Target, a MORN repeat variant from Saccharopolyspora: MNEIRVDEDDTEMDETGRVFYQDEPFTGVTVEKARDGSVVSTYSYFAGYPDGPFKEWRSNDQPREEGTMRDGRPVGILREWHPHGQLATETEFDDHGSLIRKNSWTEDGTPD

Starting nanobody: QVQLQESGGGLVQPGGSLRLSCAASGFTFSRWNMYWVRQAPEKGLEWVSTISMFFGITYYKDSVKGRFTVSRDNAKNTLYLQMNSLKPEDAAQYYCAKRLRGGIFSIIADDELVYRGQGTQVTVSS

Modelled complex:
């Protein structure tokens, strides 16, 4: 896999949300790390815009949120989890980033 | 150290307009989605609008779509809500909010990972 991974802190963003690395529109993955060095997020970009998978963690083994982007907009299913690992929400977006539906669950797994 | 201060509420007649502002400090404003939520007496917190950190893409609760416009000025660390054609059911305490972490495309921002200001009151005389 030949993706370029950079620290999120080394990127810049213009007023339209376009991401740059070393003064060029960024294609690759940004990585955000906590003070202890653990990864808390990865975001994918193409030509400076969110495009591809993203993931966020509460810890290395504990997901918080994940989904897929296209041209700066969410597409498909975005998932979020409660702190103890139970799925909290699934939000579905169409191919244009419009919200189709949202389902949610309590920390016990009961539909909300 | 995060601070959000809402202003611009007031009393208006049905059909009137108000513009809310939210002054933000203590975080890198441009790197966060921002939210408007509201709460009427004896009701739960209700999501109103979201503006993304990417291109200012906006989302609205169906009942306000076409009447409310969320915007942001990253140079001034300020979030706005232009409310037109106000209805009695829009009367509420309005809050701007941010998530404490992540949630790049979370539409609703009223869980434990959210910070809100003290709010500003919008009253619509019936």
């Amino acid at each position: 896999m030949n993706e370029i991974r950079v620290d999120e802190d080394d990127t810049e963003m213009d007023e339209t949300g376009r991401v740059f690395y070393q003064d060029e529109p960024f294609t690759g993955v940004t990585v955000e790390k906590a003070r202890d060095g653990s990864v808390v997020s990865t975001y994918s970009y193409f030509a400076g815009y969110p495009d591809g998978p993203f993931k966020e963690w509460r810890s290395n083994d504990q997901p918080r949120e994940e989904g897929t982007m296209r041209d700066g907009r969410p597409v498909g299913i975005l998932r979020e989890w409660h702190p103890h690992g139970q799925l909290a929400t699934e939000t579905e977006f169409d191919d244009h980033g419009s919200l189709i539906r949202k389902n949610s669950w309590t920390e016990d797994g009961t539909p909300d | 150290q995060v601070q959000l201060q809402e202003s611009g509420g007031g009393l208006v007649q049905p059909g009137g307009s108000l513009r809310l502002s939210c002054a933000a400090s203590g975080f890198t404003f441009s790197r966060w989605n921002m939210y408007w939520v509201r709460q009427a007496p004896e009701k739960g917190l209700e999501w109103v609008s979201t503006i993304s950190m990417f291109f200012g893409i906006t989302y609205y609760k169906d009942s306000v779509k076409g009447r409310f416009t969320v915007s942001r000025d990253n140079a001034k660390n300020t979030l706005y809500l232009q409310m037109n054609s106000l209805k009695p059911e829009d009367a509420a305490q309005y809050y701007c909010a941010k998530r404490l972490r992540g949630g790049i495309f979370s539409i609703i921002a009223d869980d434990e990972l959210v910070y809100r200001g003290q709010g500003t009151q919008v009253t619509v005389s019936s």

All structures and binding outcomes here were predicted, with no experimental measurements behind them.

Trial 1 paired Gly103Lys and Ile104Phe in the nanobody's CDR3. Relative to the starting parent sequence, predicted affinity was lowered. The Gly103 backbone had hydrogen-bonded to target Glu56, and Ile104 had rested against target Tyr43. The variant could not be placed reliably, and neither enlargement could be blamed individually.

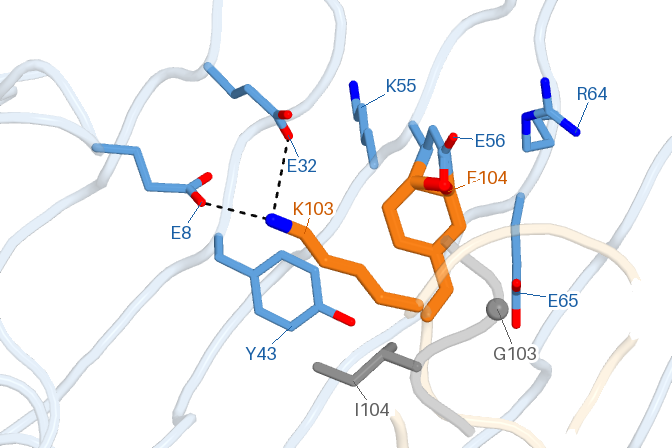
Gly103Lys and Ile104Phe near target Tyr43 and Glu56, with old side chains gray, new ones orange and target residues blue. Dashes in these pictures mark polar contacts in a single prediction; the text follows the consensus of the predictions, so the two can differ.

Summary for trial 2, Phe105Ile in CDR3: a predicted setback. Phe105 had nestled against target Phe54 and Met69, whereas isoleucine yielded no dependable binding mode. Hydrophobicity alone seemed insufficient without the ring's reach and flat face.

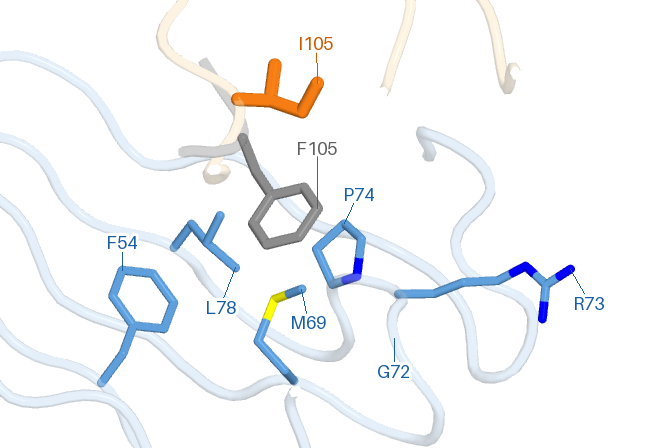
Phe105Ile beside target Phe54 and Met69.

With Arg101Trp applied to CDR3 in trial 3, predicted binding was reduced. Arg101 had hydrogen-bonded to the backbone of target Trp57 and, through its own backbone, to target Arg64. Tryptophan removed a like charge near Arg64 but left the complex uncertain, perhaps because a rigid ring could not replace arginine's polar reach.

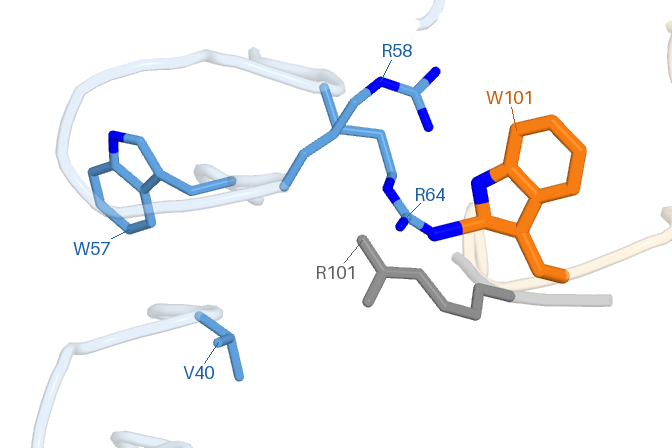
Arg101Trp near target Trp57 and Arg64.

Trial 4 combined Gly103His and Phe105His in CDR3. Modelled affinity fell below that of the parent sequence. No clear interface emerged. A more polar ring plausibly suited target Phe54 and Met69 less well than Phe105 had, although the mutation beside target Glu56 may also have contributed.

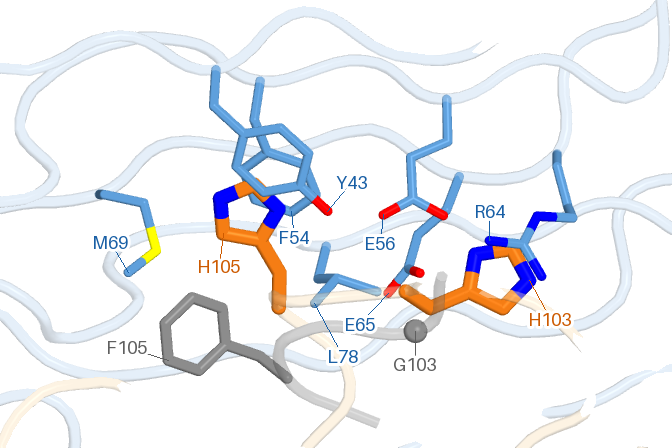
Gly103His and Phe105His overlaid on the parent pose, near target Phe54, Glu56 and Met69.

Trial 5, Arg31Phe in CDR1 with Phe54Ser in CDR2, amounted to a computed setback. Arg31 had formed a salt bridge with target Glu8 and touched target Met13, while the binder's Phe54 had covered target Gly17 and Pro50. The new arrangement was unresolved; losing either the charge or the ring could have mattered.

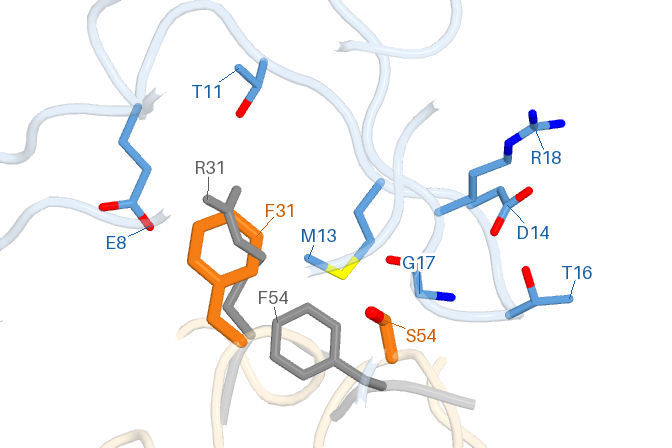
Arg31Phe and Phe54Ser overlaid on the parent pose, near target Glu8, Met13 and Gly17.

With Gly102Ser in CDR3, trial 6 was expected to bind less well. Gly102 had only grazed target Glu56, and serine gave no trustworthy pose. That contact explained little, though the loop may have needed glycine's backbone freedom here.

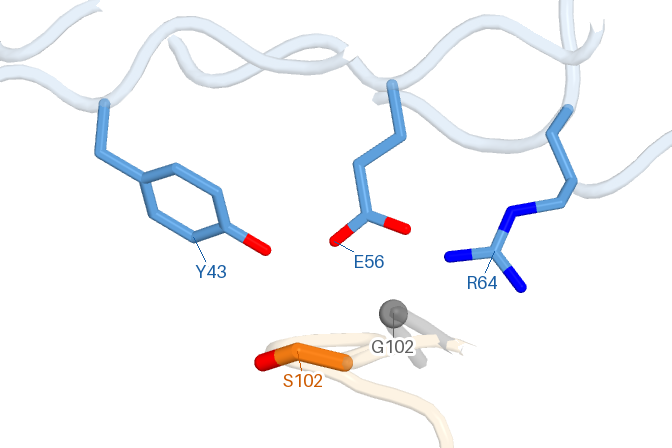
Gly102Ser overlaid on the parent pose, near target Tyr43, Glu56 and Arg64.

Trial 7 introduced Ser30Asp in CDR1. Predicted affinity was lowered, and the starting nanobody remained the parent sequence. Ser30 had brushed target Met13; aspartate could not be located with confidence. Repulsion from nearby target Glu15 was a possible cause.

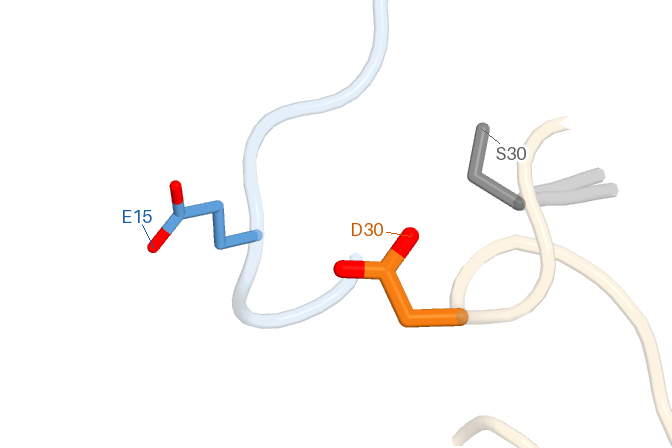
Ser30Asp beside target Glu15.

Summary for trial 8, Phe54Tyr in CDR2: a predicted improvement, carried forward. Tyrosine preserved the packing against target Gly17 and Pro50 and also reached target Tyr49. Elsewhere, binder Tyr59 gained a hydrogen bond to the backbone of target Gly97, and binder Arg101 and Glu112 formed salt bridges with target Glu32 and Arg58, respectively. Keeping the ring while adding a hydroxyl apparently let the wider interface resettle.

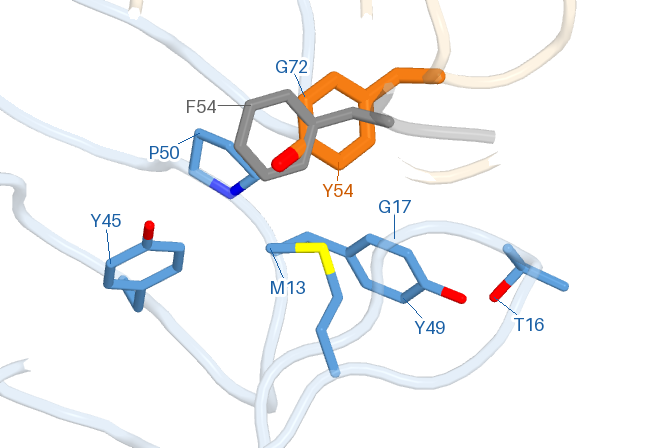
Phe54Tyr among target Gly17, Tyr49 and Pro50.

With Phe55His applied to CDR2 in trial 9, modelled binding was enhanced, and the mutation was kept. In the updated parent, Phe55 had scarcely reached target Asp71 and Arg73. Histidine lay against Arg73 and hydrogen-bonded to the Asp71 backbone, which a phenyl ring cannot do. Binder Arg31 and Tyr59 also gained packing against target Asp14 and Leu99, respectively, and the Gly103 backbone bonded to target Tyr43.

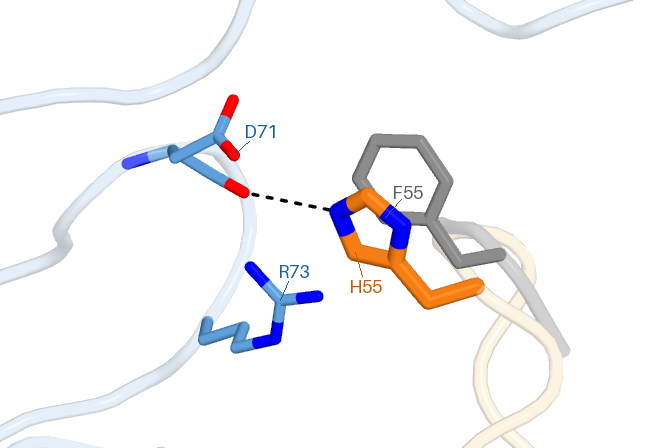
Phe55His beside target Asp71 and Arg73.

Trial 10 tested Tyr54His in CDR2. Relative to the parent sequence, predicted affinity dropped sharply. Tyr54 had by now hydrogen-bonded to the backbone of target Gly17 while contacting target Gly17, Tyr49, Pro50 and Gly72. Histidine produced no convincing complex, probably being too short to supply both the bond and the packing.

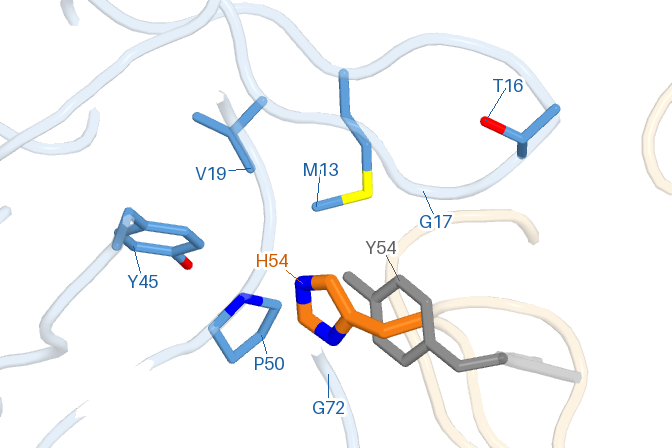
Tyr54His among target Gly17, Pro50 and Gly72.

Trial 11, Thr28Asn in CDR1, was computed to be a neutral change and was not retained. Thr28 had only skimmed target Glu15, and asparagine found no lasting partner. Binder Arg31 lost its packing against target Asp14 and Glu15 at little apparent cost, suggesting a tolerant edge of the interface.

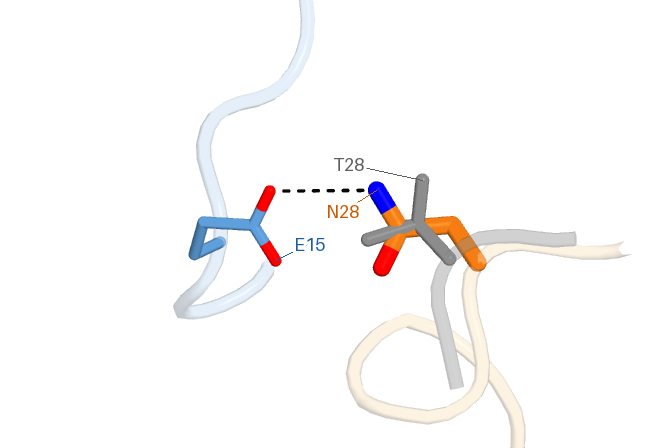
Thr28Asn near target Glu15.

With Tyr59Glu applied to CDR2 in trial 12, predicted binding was greatly reduced. Tyr59 had lain against target Phe93 and Leu99 and hydrogen-bonded to the backbone of target Gly97. The variant had no reliable placement, likely because a charged carboxylate was a poor substitute for a ring on this hydrophobic patch.

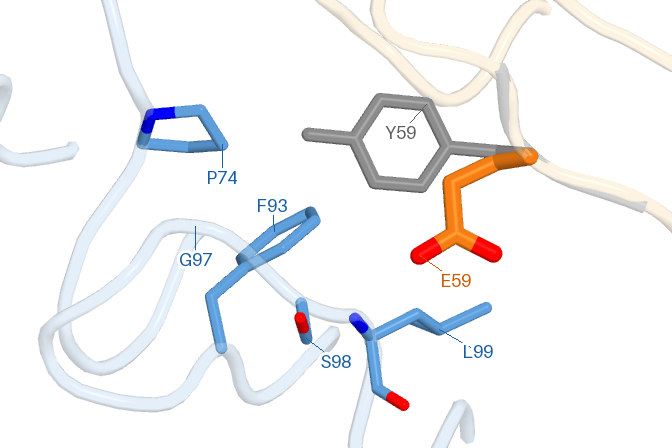
Tyr59Glu overlaid on the parent pose, near target Phe93, Gly97 and Leu99.

Trial 13 placed His55Glu in CDR2. Modelled affinity was far below that of the parent sequence. His55 had engaged target Arg73 and the backbone of target Asp71, but glutamate left the geometry undetermined. Although it might have paired with the arginine, it lacked a ring and a side-chain hydrogen-bond donor, and may have been repelled by the aspartate.

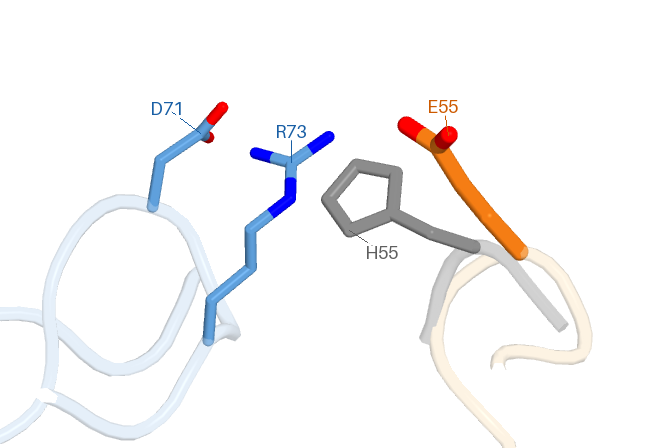
His55Glu overlaid on the parent pose, beside target Asp71 and Arg73.

Summary for trial 14, Gly103Arg and Ile108Glu in CDR3: a predicted improvement, and both entered the parent sequence. Where glycine had offered a backbone hydrogen bond to target Tyr43, Arg103 formed a salt bridge with target Glu8, hydrogen-bonded to target Thr11 and touched target Met13. Ile108 had leaned on target Glu80, whereas Glu108 paired with target Lys102. Binder Ser106 lost a hydrogen bond to target Glu65. Complementary charges probably helped, though neither mutation was isolated. Position 103 could evidently hold a long side chain in this background.

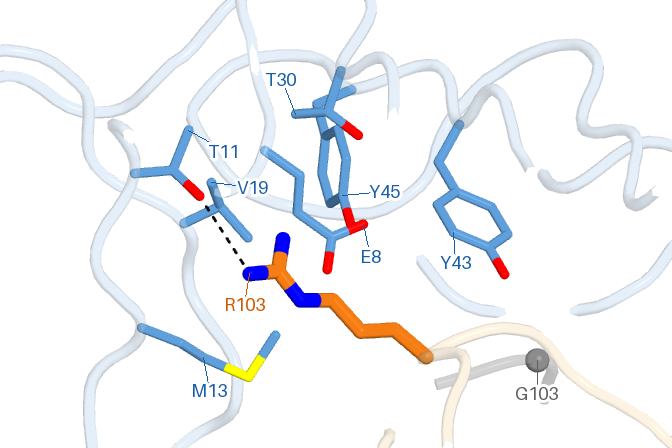
Gly103Arg near target Glu8, Thr11 and Met13.

With His55Gln in CDR2 and Leu113Glu in CDR3, trial 15 was expected to bind much more weakly. His55 had hydrogen-bonded to both target Arg73 and the target Asp71 backbone, and Leu113 had rested on target Arg64. No credible pose showed whether the replacements found partners, so the loss could not be assigned to either.

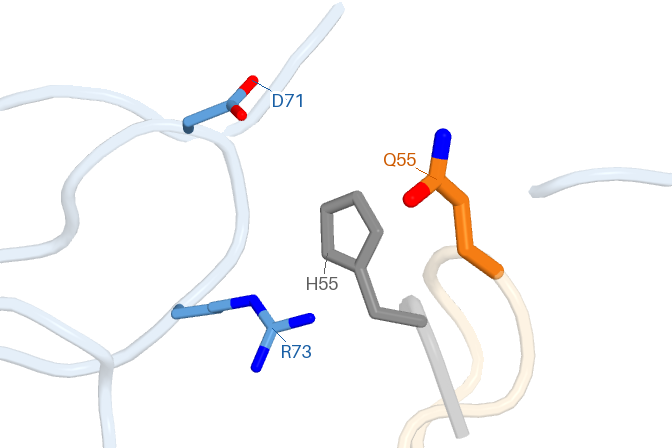
His55Gln beside target Asp71 and Arg73.

Trial 16 joined Arg31Leu in CDR1 with Ile107Leu in CDR3. Relative to the parent sequence, predicted affinity was greatly raised, and both were kept. Leu31 retained packing against target Met13 and Glu15, giving up arginine's contact with target Asp14 and its bond to the Met13 backbone. Residue 107 shifted from target Phe93 to target Leu99. Binder Ser106 regained its bond to target Glu65, while binder Ser30 lost one to the target Glu15 backbone and binder Arg103 lost its packing against target Glu8 and Met13. A better hydrophobic fit was possible, but these mixed changes did not explain so large a gain or single out either leucine.

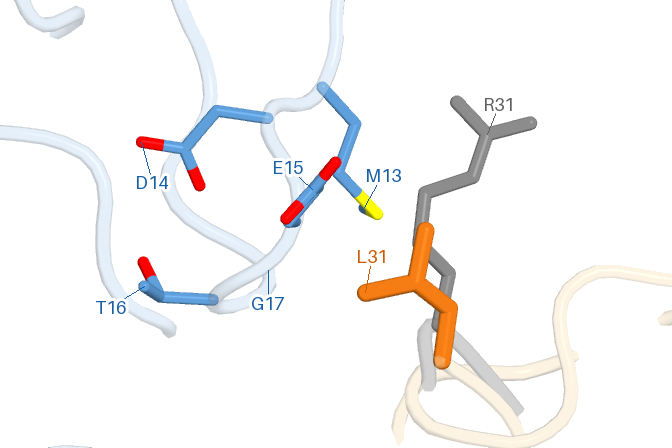
Arg31Leu beside target Met13, Asp14 and Glu15.

The best design carried Arg31Leu, Phe54Tyr, Phe55His, Gly103Arg, Ile107Leu and Ile108Glu. Its interface was modelled with confidence, and it was predicted to bind far better than the starting nanobody.

Final sequence: QVQLQESGGGLVQPGGSLRLSCAASGFTFSLWNMYWVRQAPEKGLEWVSTISMYHGITYYKDSVKGRFTVSRDNAKNTLYLQMNSLKPEDAAQYYCAKRLRGRIFSLEADDELVYRGQGTQVTVSS

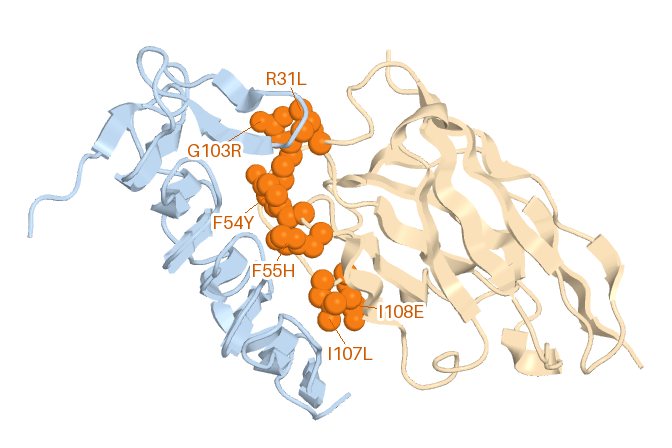
The whole final complex, with the target pale blue, the binder pale orange and side chains differing from the start as orange spheres.

The predictions favored CDR2 rings that could both pack and hydrogen-bond: Tyr54 at target Gly17 and Pro50, His55 at target Asp71 and Arg73, and Tyr59 at target Phe93, Gly97 and Leu99. In CDR3 they favored a hydrophobic center, with Ile104 against target Tyr43, Phe54 and Met69, and Phe105 against target Met69, Pro74, Leu78 and Phe93. Polar partners surrounded it: Arg99 with target Glu56 and Glu65, Ser106 with target Glu65, and Asp110 with target Arg64. Leucines at binder positions 31 and 107 were supported only as a pair. So were Arg103 and Glu108, of which the glutamate kept a clear final contact, its salt bridge to target Lys102.

The predictions argued most strongly against histidine at binder position 54 and glutamate at 55 or 59, as well as His55Gln combined with Leu113Glu. They also disfavored aspartate at 30, tryptophan at 101, serine at 102 and isoleucine in place of the ring at 105.